Designing a minibinder against a thiol:disulfide interchange protein

A cysteine, followed directly by two prolines, marks the site we are studying on a thiol:disulfide interchange protein from Gammaproteobacteria. Our binder is a minibinder of 93 residues. Every structure and every change in binding here comes from computation, not measurement.

Target sequence: MRKSLFFSLFLCLALSGTVYAEENAAYSVLDKPVASAVQDNETVVEFFSFYCPPCYAFSQDYGIDKAIRESLPPGKKLVKYHAGFLGELGEELTRAWSVAMVLGVEDKVEPLLFDAVQKTRRLKSAEDIPGIFIRAGVYPGEYMRALASKEVAEMTEKQKRLFREYGVTGTPSVYVNGRYRIENSAFQADSVEAFRKSYVAAVNALTDRTDK

Starting binder: MSIEELIRELEELFRELIRKNPRKYRLIISQNGDPDRAKIRLIKSPEAVEENDPEFSELRFIVFEFLKSGGFLLEPMVNIEGEMIVNVFPRKR

In silico complex, binder last:
Amino acid sequence: MRKSLFFSLFLCLALSGTVYAEENAAYSVLDKPVASAVQDNETVVEFFSFYCPPCYAFSQDYGIDKAIRESLPPGKKLVKYHAGFLGELGEELTRAWSVAMVLGVEDKVEPLLFDAVQKTRRLKSAEDIPGIFIRAGVYPGEYMRALASKEVAEMTEKQKRLFREYGVTGTPSVYVNGRYRIENSAFQADSVEAFRKSYVAAVNALTDRTDK
Amino acid sequence: MSIEELIRELEELFRELIRKNPRKYRLIISQNGDPDRAKIRLIKSPEAVEENDPEFSELRFIVFEFLKSGGFLLEPMVNIEGEMIVNVFPRKR
Repeated sequence: MRKSLFFSLFLCLALSGTVYAEENAAYSVLDKPVASAVQDNETVVEFFSFYCPPCYAFSQDYGIDKAIRESLPPGKKLVKYHAGFLGELGEELTRAWSVAMVLGVEDKVEPLLFDAVQKTRRLKSAEDIPGIFIRAGVYPGEYMRALASKEVAEMTEKQKRLFREYGVTGTPSVYVNGRYRIENSAFQADSVEAFRKSYVAAVNALTDRTDK
Repeated sequence: MSIEELIRELEELFRELIRKNPRKYRLIISQNGDPDRAKIRLIKSPEAVEENDPEFSELRFIVFEFLKSGGFLLEPMVNIEGEMIVNVFPRKR
């Protein structure tokens, strides 16, 4: 009775001291959980930049974003935030992405902005952005009105705050439940299809995690 | 195309791209003893302290498009300093 009580207490303390395992995992654990993941139901969060060539490949060539979205159960979502550290218009493009999110036109604007920055390279100033939104189906003047709105200002501050809170060190970077960073370098694939499949599997394994 | 051919052609392309500013940018390539893989880093010289650098953005675009044309699997990222790091692997198809 006294031996089993001490054994149980010692075993519980030993198990508590080994709560997380750090092996050859495709993820690492954030030092502090990011509260918005729960508060705003942001199950999977990605940071990207329109100036980031890997980000273009990740979303447009490799199809990682689409595959993640398609694999998530109902009620869970992928949210993408723009990182402003790259390129002459990096901060302006964070504001433009805020406009896209507030207007709900991300899927239409994203490929057009990537192309304007990286493919045609015709995005030279902030004055070039409204025309891209018009090509995405946004009415003339609506971009500028949204850009001046309180909603876009708040979304822009949210993107900048979350960049700091997630401890983003590069792009593209993917986070699950505000706790796990996917380690992009941990995958050993020999094709784009194998890489995409392994990446989605790593994300899905973490979406159902309940350890707190 | 082999990894050695990719590296040789990339180094030739890069030399021409930086001809007017040969000390401002560097391309660092390592294989760590594995001839079938490469790690490619595009960086600015430590003395180049400009925050916004359209030329560096163009270099990232051109270098990455060249690497994509090689038919290898690429595992790439750009870090907070704007350095582009690309791991290059053999591709099955």

The binder lays its second helix over target P53 and P54 and runs its third strand alongside target T171. Mutations are always in the binder. Each variant is made from the running best, initially the starting design, and its mutations are kept only if it becomes the new running best.

Q: Tighter or looser binding after N52V+P76A+M77F?

A: Much looser, by prediction. Binder loop residue 52 loses target E88. On the third strand, A76 still meets target P54, but F77 only grazes the region around target G170, where methionine rested. The binder shifts, and its K92 loses a salt bridge to target D190. We cannot single out one mutation as the cause.

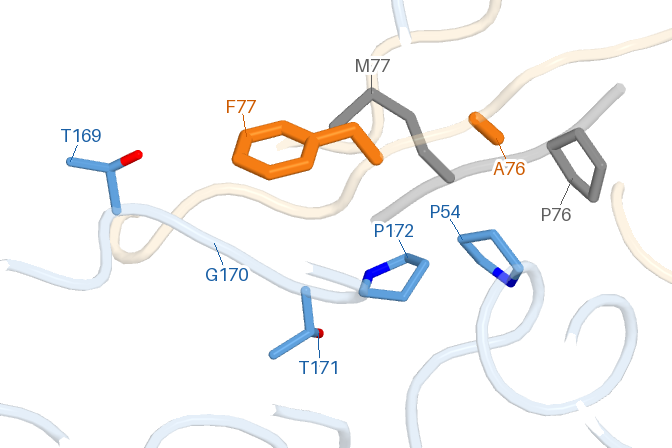
M77F and P76A near target P54 and G170 to P172, with old side chains gray, new ones orange and target residues blue. In every panel, a dashed line is a polar contact in that particular model; the text goes by what most predictions agree on, which may be fewer bonds.

Q: Does F61R leave binding intact?

A: No, it is predicted to impair binding severely. From the second helix, binder F61 nestles among target Y51, P53, V117, Q118 and R121. Arginine keeps only Q118 and R121, and brings its positive charge close to that of R121. Lost nonpolar contact and repulsion probably both count.

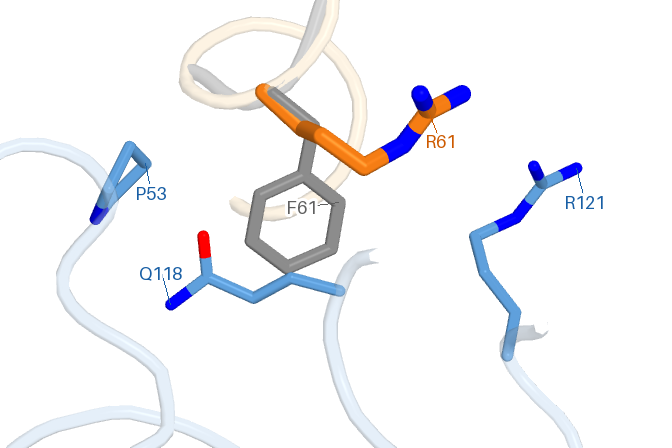
F61R with target P53, Q118 and R121, the old binder laid onto the new pose.

Q: Where does the P54D+L73M+V78S variant land relative to the running best?

A: Below it in predicted binding. Binder D54, in the second helix, puts a negative charge beside target E88. On the third strand, M73 trades target A189 for Y62 and F195. S78 gives up valine's contacts with target C52, P54 and L86, along with its backbone hydrogen bond to T171. Repulsion and a loosened strand are both plausible costs.

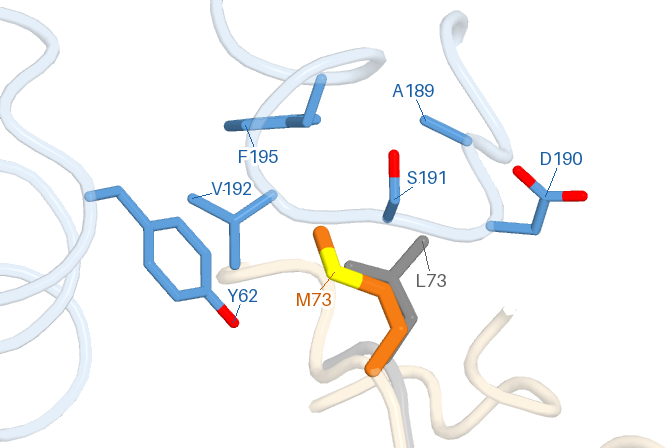
L73M among target Y62, A189, D190, V192 and F195.

Q: Would you kindly tell me whether E58S loses or gains affinity relative to the running best?

A: It loses predicted affinity. Binder E58, on the second helix, forms a salt bridge with target R121. Serine is short and uncharged and hardly reaches that arginine, so the missing charge pair is the likely reason.

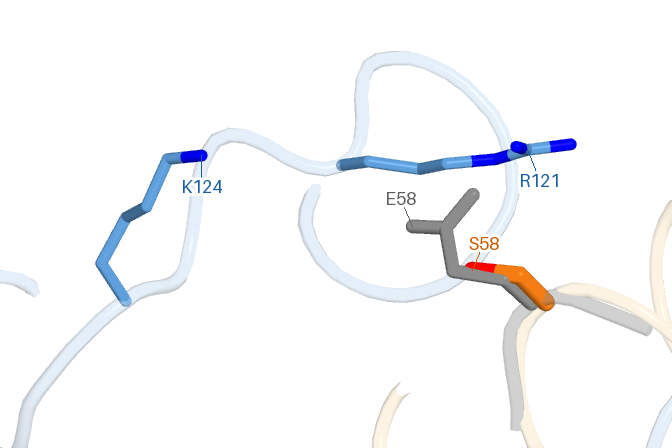
E58S near target R121 and K124.

Q: Is binding tighter or looser with S57I+F64I+G82Q?

A: Far looser, as modelled. In the second helix, I57 settles against target Y51, but I64 keeps only target P53, where phenylalanine also covered P54 and A57. Q82, on the fourth strand, finds no lasting partner, and the binder shifts. Losing the broad aromatic face may matter, though it is not tested alone.

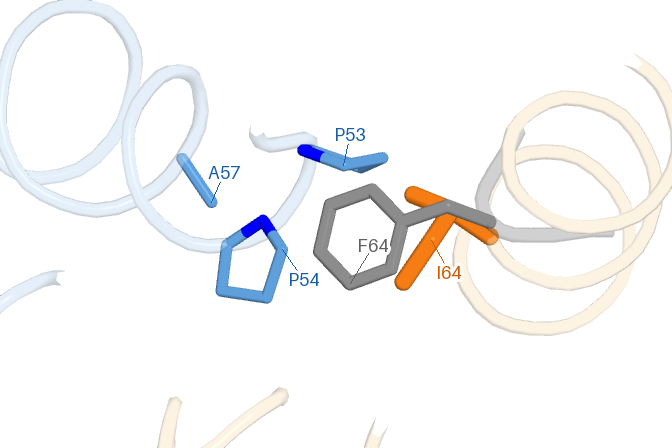
F64I beside target P53, P54 and A57.

Q: Does binding survive E58R+E75S+G82D?

A: It is predicted to suffer badly. Binder R58 faces target R121, replacing a salt bridge with like charges. S75, on the third strand, exchanges contact with target F195 for a hydrogen bond to the backbone of N184, while D82 makes no stable contact. Given E58S, the charge reversal is a reasonable suspect.

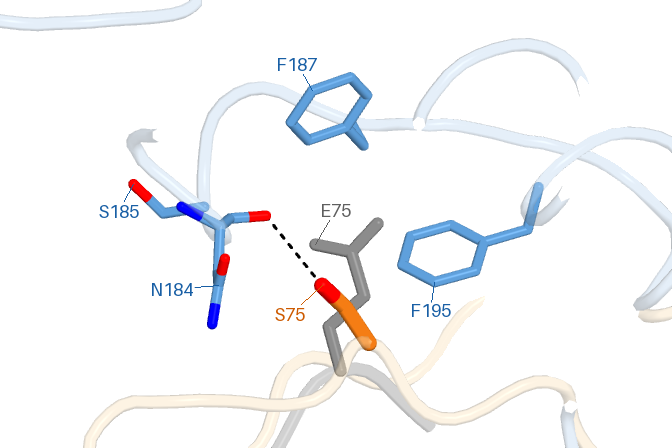
E75S with target N184, S185, F187 and F195.

Q: Where does L74I+P76I+I80T stand against the running best?

A: Below it, the prediction says. On the third strand, I74 touches target A189 and F195 but loses the backbone hydrogen bond to Y62, a residue that I76 now reaches. T80, in the following loop, keeps its backbone bond with target T169 and adds F85. The lost hydrogen bond may contribute, but the contacts give no clear explanation.

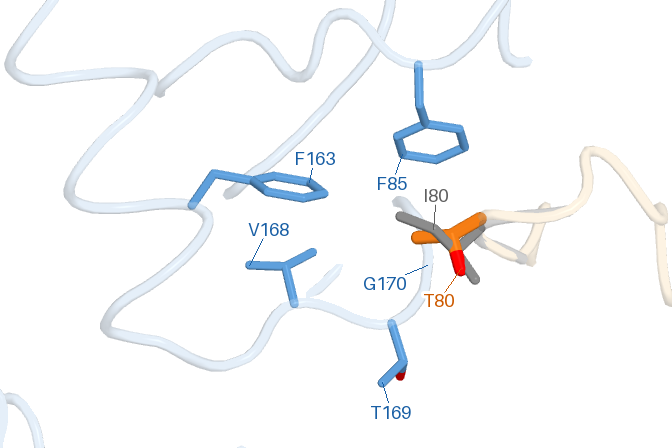
I80T near target F85, F163 and T169.

Q: I'd be grateful to hear whether M84Y loses or gains affinity.

A: It loses a great deal of predicted affinity. Binder M84, on the fourth strand, lies against target P53. With tyrosine, the complex cannot be modelled reliably, so we have no new contacts to read. Perhaps a rigid ring cannot fit where flexible methionine does.

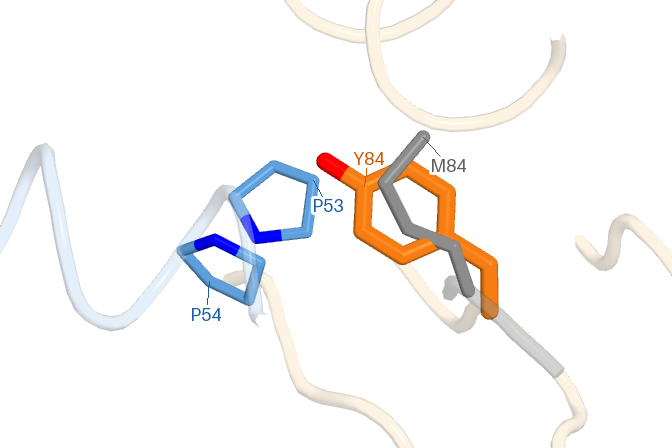
M84Y beside target P53 and P54.

Q: Tighter or looser after E51P+N52S+M77S?

A: Tighter, by prediction, and this becomes the running best. Binder E51 had no regular partner, whereas P51 rests on target F85 and makes a backbone hydrogen bond with G87. Where asparagine merely leaned on target E88, S52 bonds to it backbone to backbone and touches G87. S77 gives up target G170 and only brushes its surroundings. Proline restricts the backbone and may hold the loop ready for pairing, but credit belongs to the set.

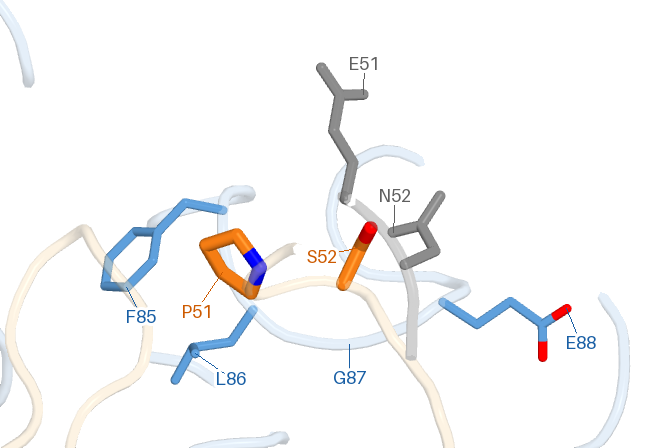
N52S and E51P along target F85, L86, G87 and E88.

Q: Does R60H leave binding intact?

A: Yes, predicted binding is essentially untouched. Histidine lies against target P53 from the second helix, just as arginine does, although binder P51 slips off target F85. This contact does not seem to require arginine. Without a gain, R60 stays.

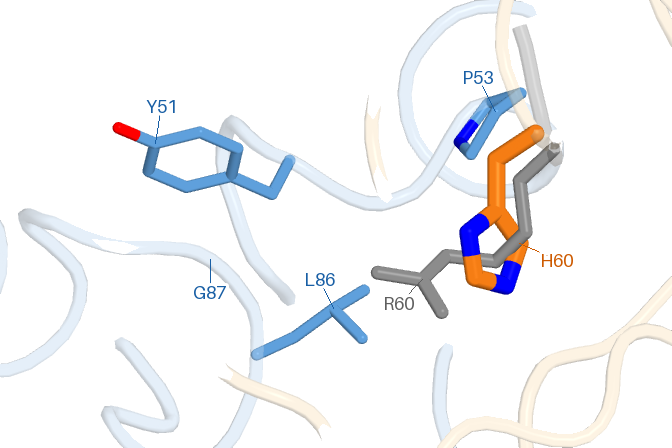
R60H near target Y51 and P53.

Q: Where does the E75Q variant land?

A: On par with the running best in predicted binding. Binder E75 touches target N184 and S185. Glutamine instead hydrogen-bonds to the backbone of target F187 and meets F195. The glutamate has no salt bridge with the target, which may be why its charge is dispensable.

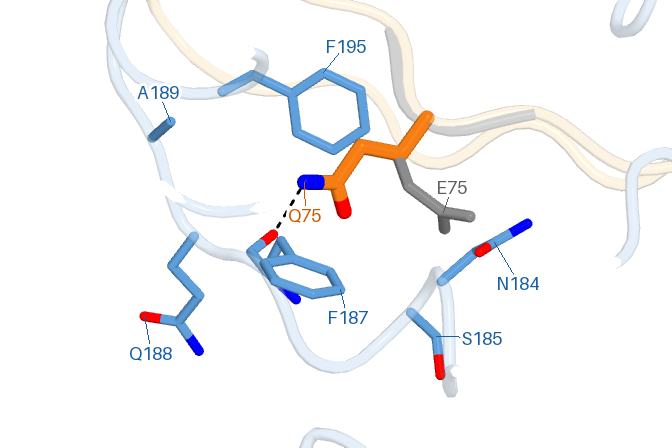
E75Q among target N184, S185, F187 and F195.

Q: Could you please tell me whether S77V loses or gains affinity?

A: It loses heavily in predicted affinity. Binder S77 skims target P54, T171 and P172, while valine engages S185. Farther away, binder P51 and S52 lose their backbone bonds to target G87 and E88. Branching next to the backbone may reposition the strand and disturb that distant loop.

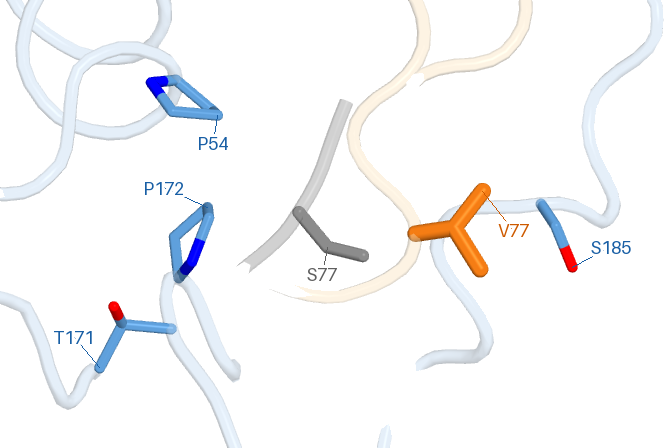
S77V near target P54, T171, P172 and S185.

Q: Tighter or looser with V78I?

A: Neither, really, as computed. Isoleucine preserves valine's contacts with target P54 and L86 and the backbone bond to T171, and also touches C52. The space apparently accepts a slightly larger aliphatic side chain without rewarding it, so V78 stays.

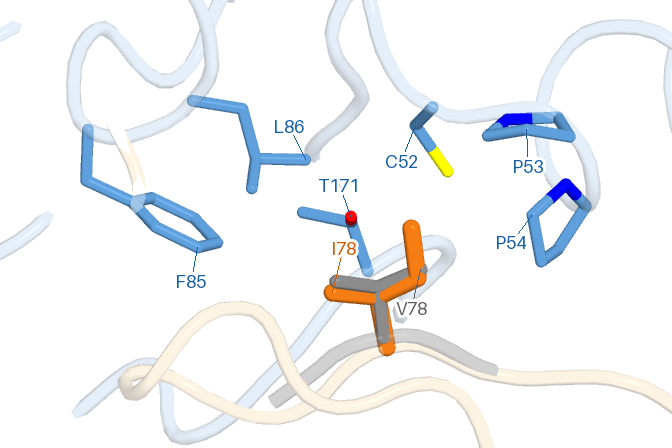
V78I with target C52, P54, L86 and T171.

Q: Does V78Y leave binding intact?

A: No, the predicted damage is large. Tyrosine only grazes target P54, T171 and P172, losing L86 and the backbone bond to T171. Binder S52 also loses its bond to target E88. The ring is probably too bulky to let the strand lie close.

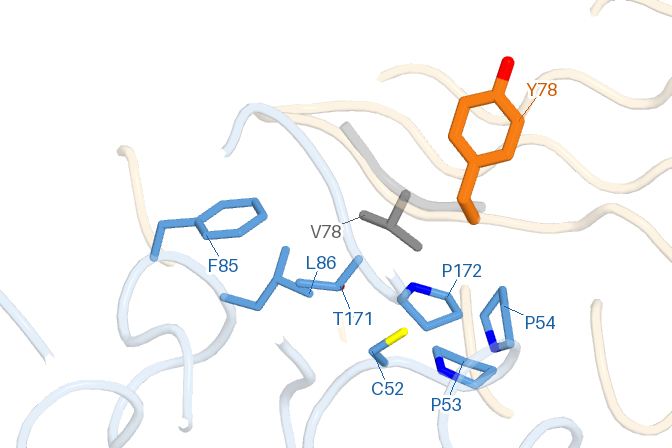
V78Y near target P54, L86, T171 and P172.

Q: Where does P76A land relative to the running best?

A: Above it in predicted binding, making it the new running best. Alanine touches target P54, as proline did. Nearby, binder F64 regains target P54, L73 swaps target D190 for Y62, and E75 regains target F195. Removing proline's ring may let the strand settle. Notice that this mutation was also in our first variant, where its companions or the different background presumably masked its value.

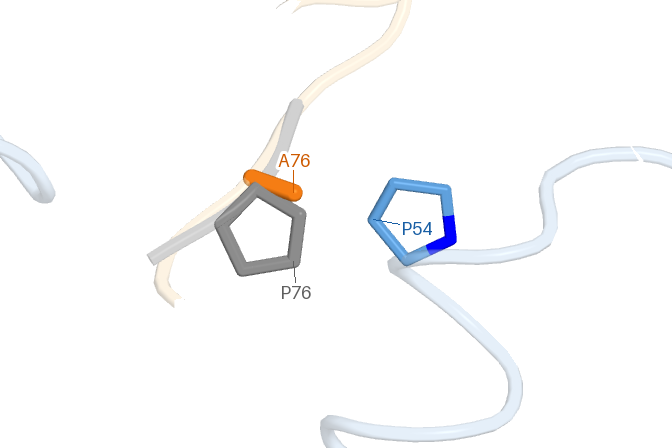
P76A beside target P54.

Q: With A76 in place, I'd be thankful to know whether E75Q loses or gains affinity.

A: Neither gain nor loss is predicted. Glutamine keeps target N184 and F195 and lets go of S185. Charge again seems unimportant here, and E75 stays.

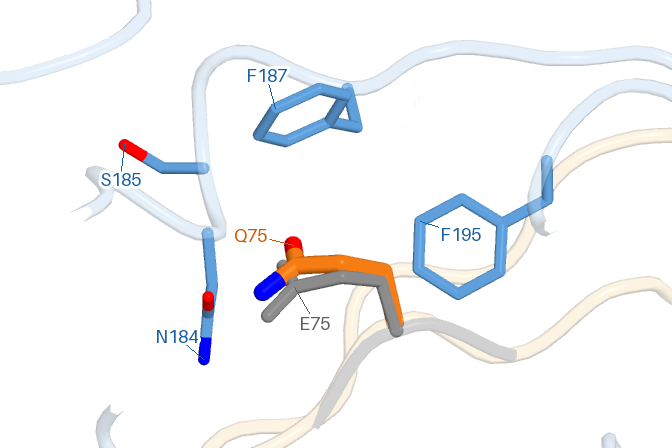
E75Q with target N184, S185, F187 and F195.

Q: Tighter or looser after P51F+L74E+V78Y?

A: Far looser by prediction, with no trustworthy placement of the binder. The replaced residues made backbone hydrogen bonds with target G87, Y62 and T171, respectively. V78Y was already costly alone and might suffice, so we learn little about the other two.

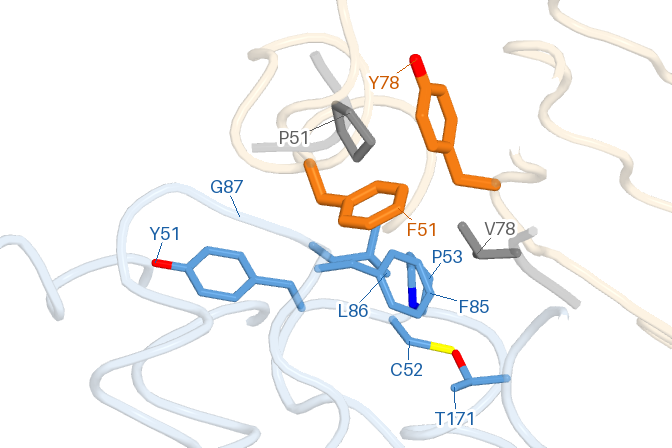
V78Y and P51F near target F85, L86, G87 and T171, the variant laid onto the earlier design's pose.

Q: Does S52D+V78G+I80D leave binding intact?

A: No, it is predicted to impair binding greatly, and no reliable complex emerges. Binder D52 would bring negative charge toward target E88. G78 removes the side chain that met target P54 and L86, and D80 puts a charge where isoleucine touched target F85 and T169. Any of these could contribute.

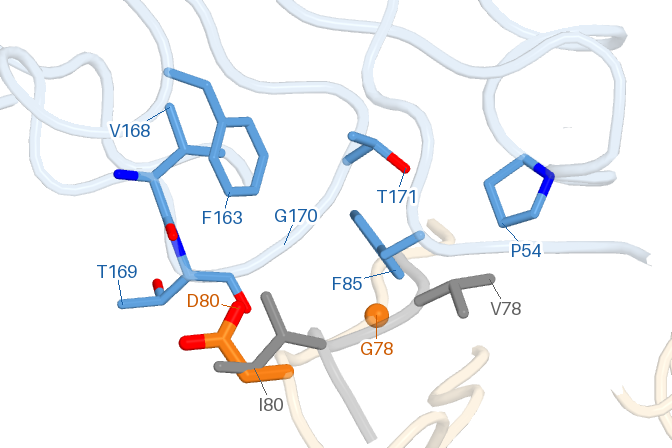
V78G and I80D near target P54, F85, T169 and T171, the variant laid onto the earlier design's pose.

The best design overall carries E51P+N52S+P76A+M77S. It is predicted to bind better than the start, and its interface is modelled with confidence.

Final binder: MSIEELIRELEELFRELIRKNPRKYRLIISQNGDPDRAKIRLIKSPEAVEPSDPEFSELRFIVFEFLKSGGFLLEASVNIEGEMIVNVFPRKR

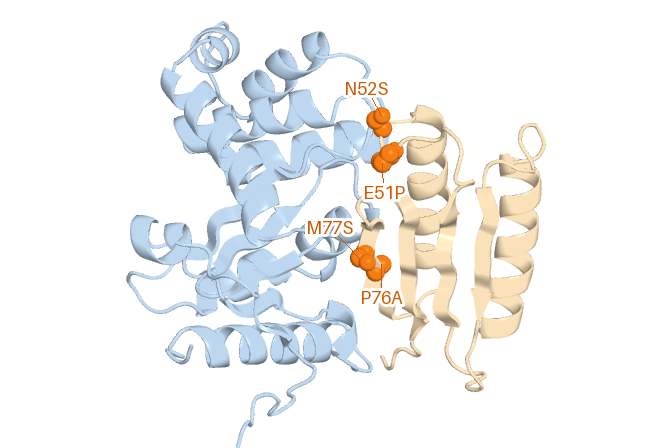
The whole final complex, target pale blue and binder pale orange, with side chains that differ from the start as orange spheres.

So what does this target want? The predictions favor a nonpolar cover around target P53 and P54, supplied by binder F61, F64 and M84, and a compact aliphatic residue, valine or isoleucine, at binder 78. They favor glutamate at binder 58 opposite target R121. The best model also pairs binder K68 with target D61 and binder K92 with target D190, though neither lysine is varied.

They also favor keeping backbone hydrogen bonds: binder P51 and S52 with target G87 and E88, binder L74 with target Y62, and binder V78 and I80 with target T171 and T169. Small residues suit the third strand, with alanine at 76 and, as part of a set, serine at 77. Binder 60 tolerates histidine, and binder 75 glutamine.

The predictions argue against positive charge facing target R121, tyrosine at binder 78 or 84, and valine at binder 77. On weaker evidence, from combined mutations, they also discourage negative charge beside target E88 and shrinking binder 78 to serine or glycine.